# Changing a nanobody against a Vibrio cupin protein

The target is a cupin domain-containing protein from Vibrio: MNKHITMHLDNLTSYLKDKPSAEFEPLGFKGWRGRAVEASGLFTFMFDIAPDSEPYPLHTDHSAWLAYVIKGSGTLLGGTEPEDVTCEAKFQAGDYITFDPSTPHAWRNDKVSTQILFMKVA

The starting nanobody, numbered sequentially along its chain: QVQLVESGGGVVQAGGSLRLSCAASGSISGIFLRAWYRQAPGNVRRLVAAIIIPMGGTNYEDSVRGRFTISRDNAENTVSLQMNSLKPEDTAIYYCNVIYYDSSTRKTERSWGQGTQVTVSS

Structure prediction before any mutation:
Amino acid sequence: MNKHITMHLDNLTSYLKDKPSAEFEPLGFKGWRGRAVEASGLFTFMFDIAPDSEPYPLHTDHSAWLAYVIKGSGTLLGGTEPEDVTCEAKFQAGDYITFDPSTPHAWRNDKVSTQILFMKVA
Amino acid sequence: QVQLVESGGGVVQAGGSLRLSCAASGSISGIFLRAWYRQAPGNVRRLVAAIIIPMGGTNYEDSVRGRFTISRDNAENTVSLQMNSLKPEDTAIYYCNVIYYDSSTRKTERSWGQGTQVTVSS
């Protein structure tokens, strides 16, 4: 299924090594699955979000994150409290999203299957 | 591997409060989900609350929503469950749980604590 392919160097000759990648795991919330891979000084986390998923409330994280929307669409919400949405932006497959450290955000699904890859320095 | 140590269980009167704590040690950099489960006598182990660590989203079982709060302390790598307005039906063994990526094995792993008893008397 999914692979984790690594290109290696040995005695000035490159070679390939592949192994099964981590599978998506249920996260304990309706419609949310995730998987993580840590390699090359990066931590990555991918959400797989079903159309009928539970809401993702306003939250923040200490790390800066870069995200890329692999498929699906939705609305990114900004604010300081759950009831205090001060800005929003639509996103779709192909979009990048960056989060400065400790930036509050939430999002609203368009009730479509959505996958978003999140990345940060490990 | 990740090791978990739970604390804070005990006996409390209905309407009272308890705070459970779970400290993680070992290969903790890959943790992406931390959760509390509980198991009442004669029942299966069920999710109570969870936090998705890299991004901080939280969710709760319906029967505890508004009464229990899961939180994390990144500096101590500790996750806590504040349990308020306790009811006799909250009586159970509470288990700390993590899901993490182990970069050395390239596998997703799950670890459980030993459990801590919470007993709520009428």
């Amino acid at each position: 299924m999914n692979k984790h392919i690594t290109m290696h160097l040995d005695n000035l000759t490159s070679y390939l090594k592949d192994k099964p990648s981590a599978e998506f795991e249920p996260l304990g919330f309706k419609g949310w699955r995730g998987r993580a891979v840590e390699a090359s000084g990066l931590f990555t986390f991918m959400f797989d979000i079903a159309p009928d998923s539970e809401p993702y409330p306003l939250h923040t994280d200490h790390s800066a994150w870069l995200a890329y929307v692999i498929k699906g669409s939705g609305t990114l919400l900004g604010g300081t409290e759950p009831e205090d949405v001060t800005c929003e932006a639509k996103f779709q497959a192909g979009d990048y999203i960056t989060f400065d450290p400790s930036t509050p955000h939430a999002w609203r699904n368009d009730k479509v299957s959505t996958q978003i890859l999140f990345m940060k320095v490990a | 591997q990740v090791q978990l140590v739970e604390s804070g269980g005990g006996v409390v009167q209905a309407g009272g409060s308890l705070r459970l704590s779970c400290a993680a040690s070992g290969s903790i950099s890959g943790i992406f989900l931390r959760a509390w489960y509980r198991q009442a006598p004669g029942n299966v182990r069920r999710l109570v609350a969870a936090i998705i660590i890299p991004m901080g989203g939280t969710n709760y079982e319906d029967s505890v929503r508004g009464r229990f709060t899961i939180s994390r302390d990144n500096a101590e790598n500790t996750v806590s469950l504040q349990m308020n307005s306790l009811k006799p039906e909250d009586t159970a063994i509470y288990y700390c749980n993590v899901i993490y990526y182990d970069s050395s094995t390239r596998k997703t792993e799950r670890s459980w604590g030993q459990g801590t008893q919470v007993t709520v008397s009428s």

Every structure and binding outcome here is computed rather than measured.

## N59W

Binder Asn59, in CDR2, rests against target Phe29 and hydrogen-bonds to target Glu54. What happens to binding in the N59W mutant?

Prediction: It likely stays put. Tryptophan keeps both interactions, so its larger ring appears to offer little that asparagine does not. The starting sequence remains the working design.

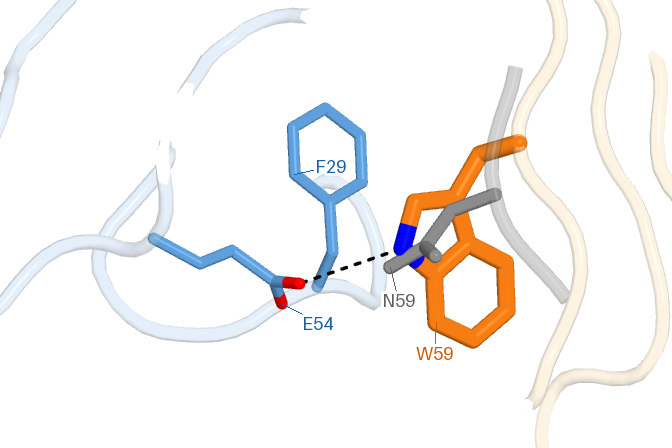
N59W beside target Phe29 and Glu54, with the old side chain gray, the new one orange and target residues blue. In every panel, a dashed line is a polar contact in that particular model; the text follows the consensus of the predictions, so the two can differ.

## T58N

Binder Thr58, in CDR2, only grazes target Phe29 and Pro57. What happens to binding if we go with T58N?

Prediction: Nothing really; it is roughly unchanged. Asparagine just brushes target Pro57, and an exchange of small polar residues probably matters little at this fringe. Thr58 stays.

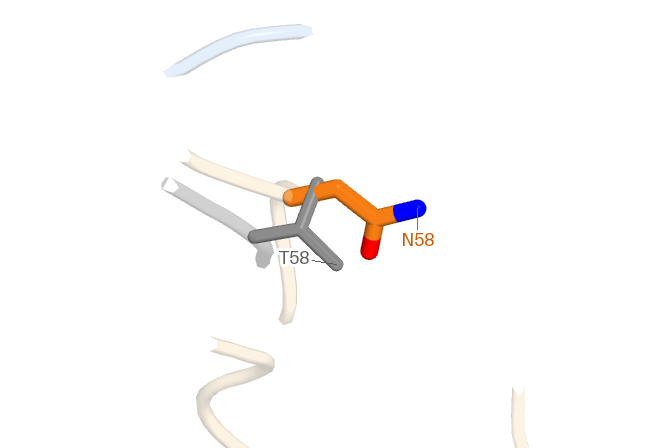
T58N, with no target residue near enough to be drawn.

## I52V+M55Q

In CDR2, binder Ile52 touches target Leu27, Phe29, Phe45 and Phe47. Binder Met55 lies against target Phe47, Trp65 and Phe118, with a backbone hydrogen bond to target His59. Does the I52V+M55Q mutant retain less affinity than the working design?

Prediction: No, it retains about the same. Valine keeps only target Phe29 and Phe45. Glutamine gives up target Trp65 but reaches Tyr56 and adds hydrogen bonds to His59 and His105. Polar gains may offset lost hydrophobic contact. Neither change is kept.

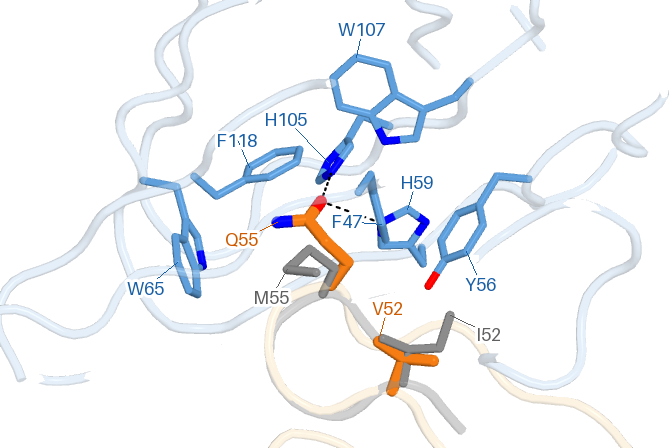
I52V+M55Q among target Phe47, Tyr56, His59, Trp65, His105 and Phe118.

## P54A+G56S

Binder Pro54, in CDR2, meets target Trp65 and hydrogen-bonds to it through the backbone, while binder Gly56 skims target His59 and Thr60. What happens to binding in the P54A+G56S mutant?

Prediction: It likely stays put. Alanine preserves the interactions with target Trp65 and adds Phe45, and serine hydrogen-bonds to target Asp61 and the Thr60 backbone. These bonds may only repay the cost of displacing water. Neither change is adopted.

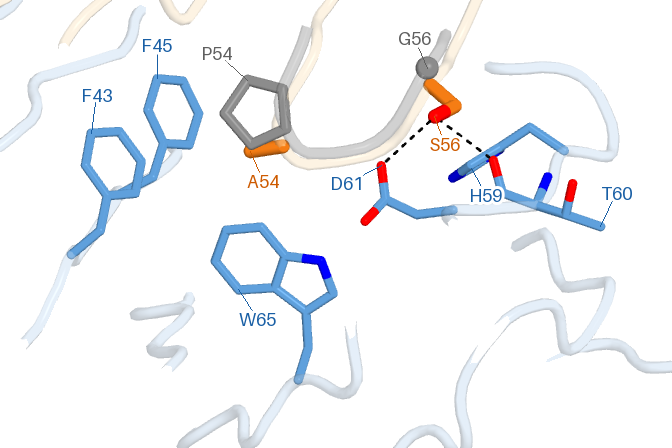
P54A+G56S near target Phe45, His59, Thr60, Asp61 and Trp65.

## P54V+M55T

Binder Pro54 and Met55 both lean on target Trp65, and the methionine also reaches target Phe47 and Phe118. What happens to binding if we go with P54V+M55T?

Prediction: Binding gets weaker. The nanobody cannot be placed reliably, so its new contacts are unknown. Threonine may be too short to fill the aromatic pocket, but this mutant does not separate the two changes. Both are dropped.

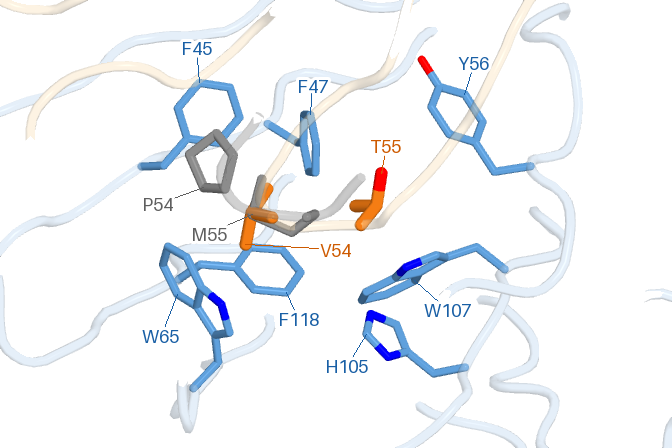
P54V+M55T with target Phe45, Phe47, Tyr56, Trp65 and Phe118.

## L33N+K107W

Binder Leu33, in CDR1, touches target Leu27, while binder Lys107, in CDR3, has no consistent partner. Does the L33N+K107W mutant retain less affinity than the working design?

Prediction: No, it holds more. Asparagine stays against target Leu27 and hydrogen-bonds to its backbone. Tryptophan spreads over target Lys19, Ser21 and Ala22. The added bond, the newly covered surface or both could be responsible. Both changes enter the working design.

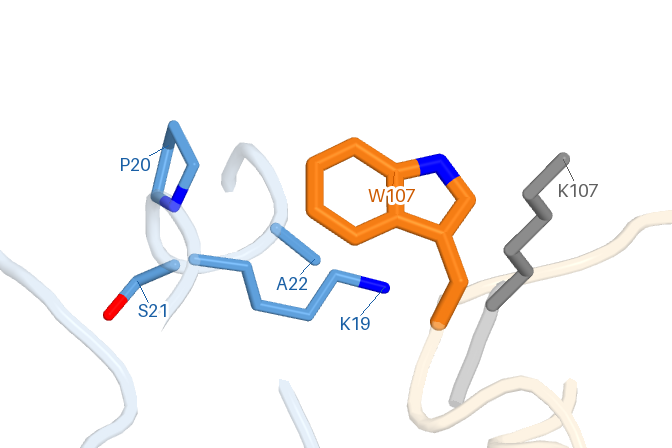
K107W beside target Lys19, Pro20, Ser21 and Ala22.

## Y101H

Binder Tyr101, in CDR3, lies along a target strand at Ala36, Val37 and Glu38. What happens to binding in the Y101H mutant?

Prediction: It likely goes down sharply, and no dependable bound arrangement emerges. Histidine is smaller and more polar, and probably cannot cover the strand as tyrosine does. Tyr101 stays.

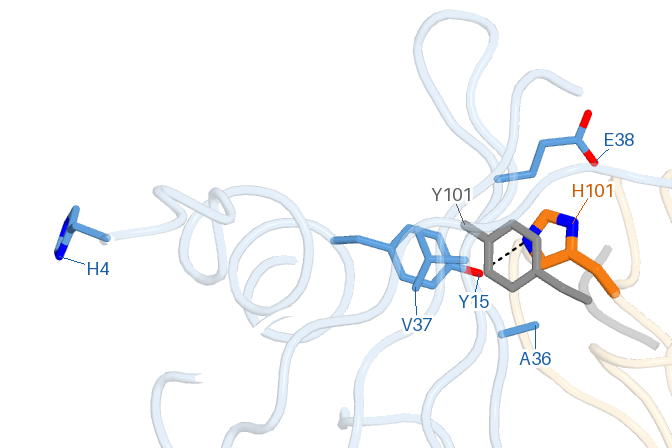
Y101H with target His4, Tyr15, Ala36, Val37 and Glu38.

## Y101S

Serine offers a hydroxyl without the ring that binder Tyr101 lays over target Ala36, Val37 and Glu38. What happens to binding if we go with Y101S?

Prediction: Binding gets much weaker, and the complex is too uncertain to show contacts. Neither a smaller ring nor a short hydroxyl side chain substitutes, which suggests that tyrosine's full reach matters. The change is discarded.

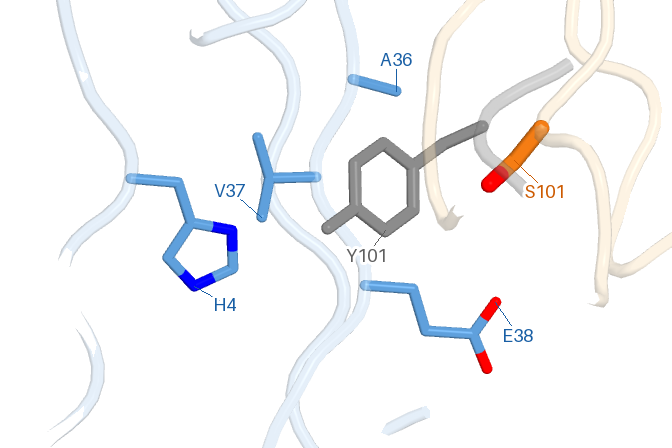
Y101S with target His4, Ala36, Val37 and Glu38.

## S29Y+P54T

Binder Ser29, in CDR1, hydrogen-bonds to target Glu38, and binder Pro54 now touches target Phe45 and Trp65. Does the S29Y+P54T mutant retain less affinity than the working design?

Prediction: Yes, it retains far less, with no trustworthy placement on the target. Tyrosine may crowd the space serine occupies, or threonine's hydroxyl may suit its aromatic neighbors poorly. Neither change can be singled out, and neither is kept.

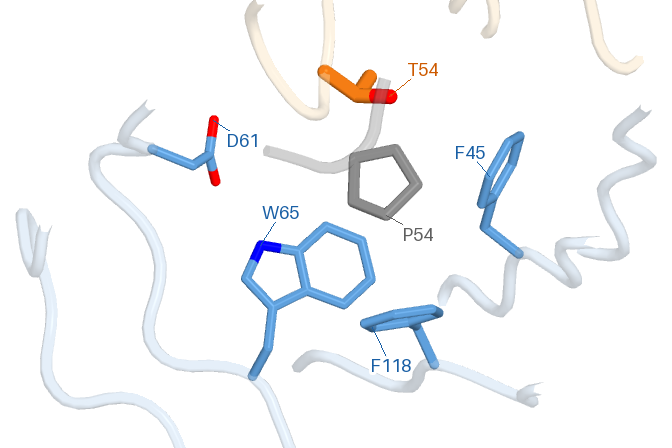
P54T with target Phe45, Asp61, Trp65 and Phe118.

## F32Y+R106I

Binder Phe32, in CDR1, nestles among target Glu25, Leu27, Gly34, Arg35, Ala36 and Phe45. Binder Arg106, in CDR3, hydrogen-bonds to target Thr6 and, through its backbone, to target Lys19. What happens to binding in the F32Y+R106I mutant?

Prediction: It likely falls a long way, leaving the binding position unresolved. A hydroxyl forced into a snug site could be costly, as could losing arginine's side-chain hydrogen bond. The working design keeps both original residues.

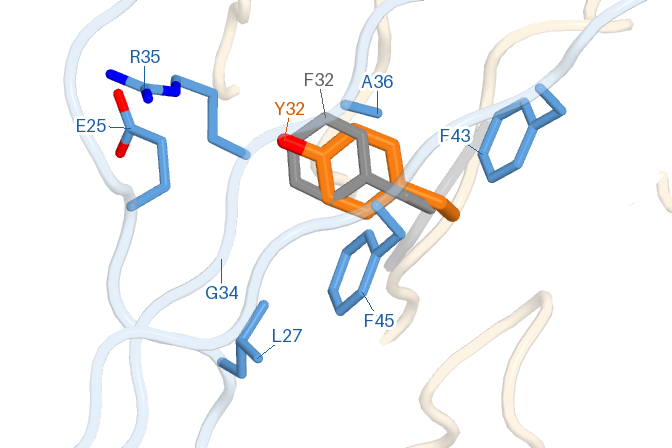
F32Y amid target Glu25, Leu27, Gly34, Arg35, Ala36, Phe43 and Phe45.

## I99L+T108N

Binder Ile99 and Thr108, both in CDR3, sit against target Glu25. What happens to binding if we go with I99L+T108N?

Prediction: It improves. Leucine remains on target Glu25, while asparagine meets target Ala22 and Arg35 and hydrogen-bonds to the Ala36 backbone. Binder Arg110 also gains a bond to the backbone of target Pro26. Together the changes may seat CDR3 better, and both are carried forward.

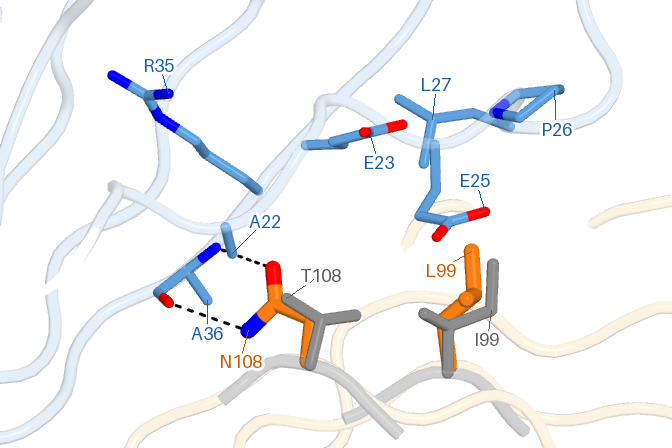
I99L+T108N near target Ala22, Glu25, Pro26, Arg35 and Ala36.

## I52M

Binder Ile52 now contacts target Leu27, Phe29, Phe47 and Tyr56. Does the I52M mutant retain less affinity than the working design?

Prediction: No, it holds more. Methionine trades target Phe47 for Phe45 and keeps the other partners, while binder Pro54 loses touch with that same Phe45. A longer, flexible chain plausibly fits this hydrophobic patch better than a branched one. Met52 joins the working design.

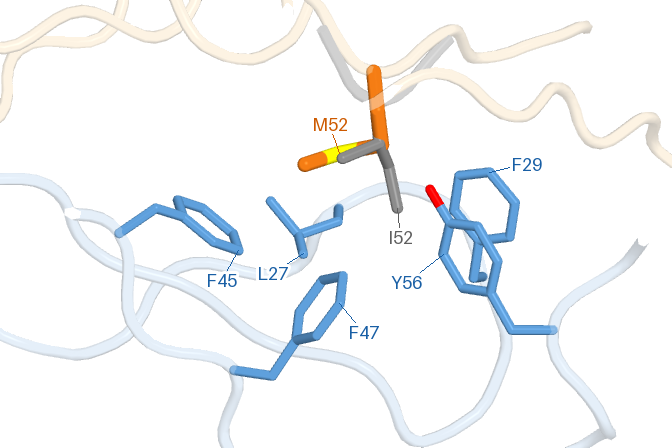
I52M among target Leu27, Phe29, Phe45, Phe47 and Tyr56.

## L99I

Binder Leu99 rests on target Glu25, and this change restores the starting isoleucine. What happens to binding in the L99I mutant?

Prediction: It likely goes down. Isoleucine also touches target Glu25, so the contacts here do not explain the difference. The reversal does suggest that leucine contributes in its own right, perhaps because it branches farther from the backbone. Leu99 stays.

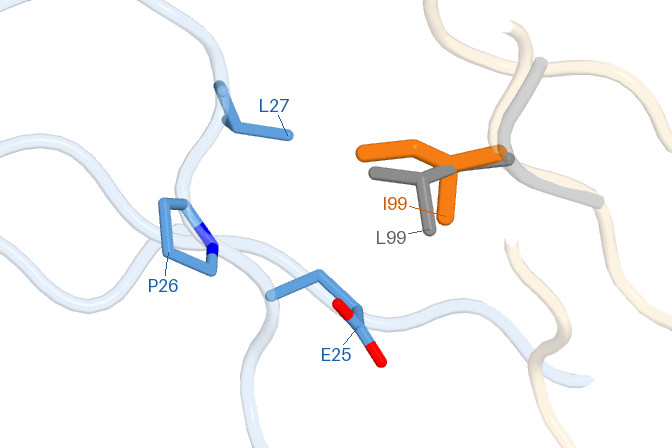
L99I beside target Glu25, Pro26 and Leu27.

## R110N

Binder Arg110, in CDR3, forms a salt bridge with target Glu25 and hydrogen-bonds to the backbone of target Pro26. What happens to binding if we go with R110N?

Prediction: Binding gets weaker. Asparagine finds no lasting partner, probably because it lacks arginine's length and charge. The bond from binder Asn33 to the target Leu27 backbone disappears too. Arg110 is retained.

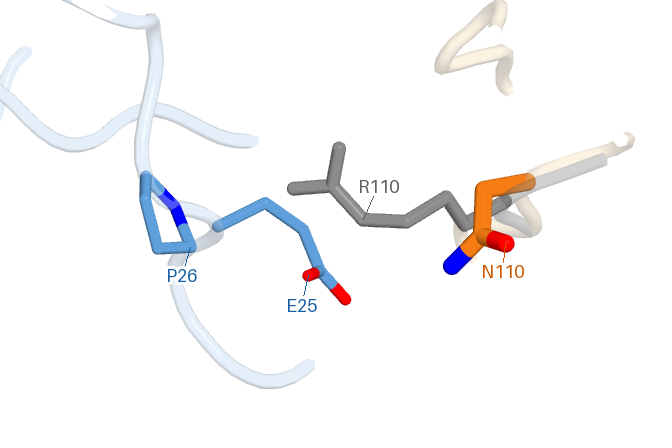
R110N with target Glu25 and Pro26.

## P54V

Binder Pro54 now lies against target Phe43, Trp65 and Lys120. Does the P54V mutant retain less affinity than the working design?

Prediction: No, it holds more, and Val54 is kept. Valine touches target Phe43 and Trp65 without gaining a partner, so the contacts leave the improvement unexplained; replacing proline may let the loop settle differently. The result hints that M55T is the burden in P54V+M55T, although the surrounding sequence now differs.

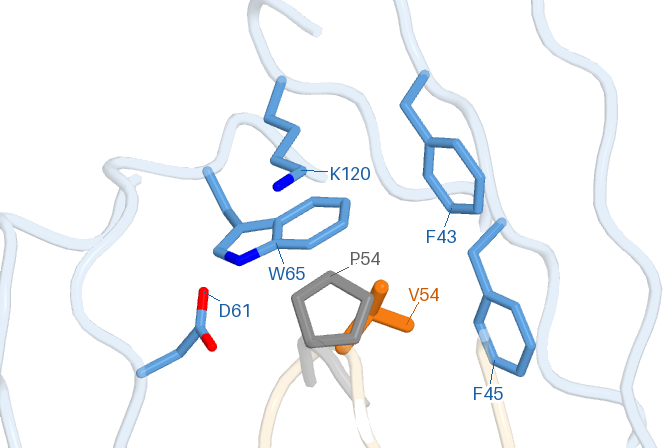
P54V near target Phe43, Phe45, Asp61, Trp65 and Lys120.

## L33N+I52M+P54V+I99L+K107W+T108N

The best design overall combines these changes and is predicted to bind far better than the starting nanobody.

Its sequence: QVQLVESGGGVVQAGGSLRLSCAASGSISGIFNRAWYRQAPGNVRRLVAAIMIVMGGTNYEDSVRGRFTISRDNAENTVSLQMNSLKPEDTAIYYCNVLYYDSSTRWNERSWGQGTQVTVSS

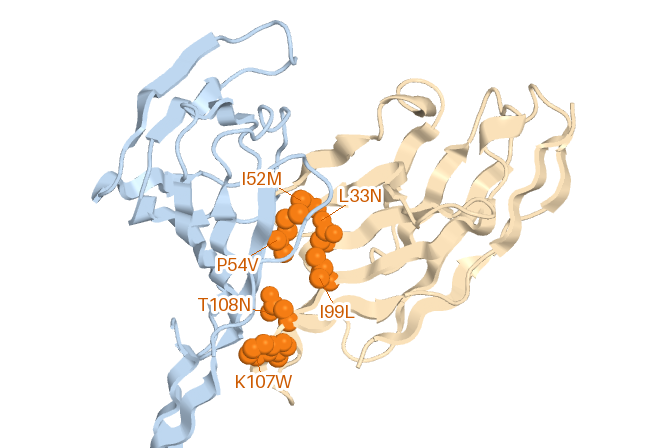
The whole final complex, with the target pale blue, the binder pale orange and side chains that differ from the start as orange spheres.

## What does this target want from a binder?

The predictions favor hydrophobic side chains against the target's aromatic patch. Binder Phe32 and Met52 share target Leu27 and Phe45, binder Val54 meets target Phe43 and Trp65, and binder Met55 reaches target Phe45, Phe47, Trp65 and Phe118.

In CDR3 they favor large rings, with binder Tyr101 along target Ala36 to Glu38 and binder Trp107 over target Lys19 to Ala22. Beside target Glu25 they prefer leucine to isoleucine at binder position 99, and a long, positive arginine at 110. Binder Asn33 and Asn108 supply hydrogen bonds to the target backbone, though their benefit, like that of binder Trp107, is seen only in paired changes.

The predictions argue most clearly against shrinking binder Tyr101, and also against a short, neutral residue at 110. M55T, S29Y, P54T, F32Y and R106I deserve caution, but each fares poorly only as part of a pair. Extra polar contacts from binder positions 55 and 56 come with no computed gain in the combinations tried.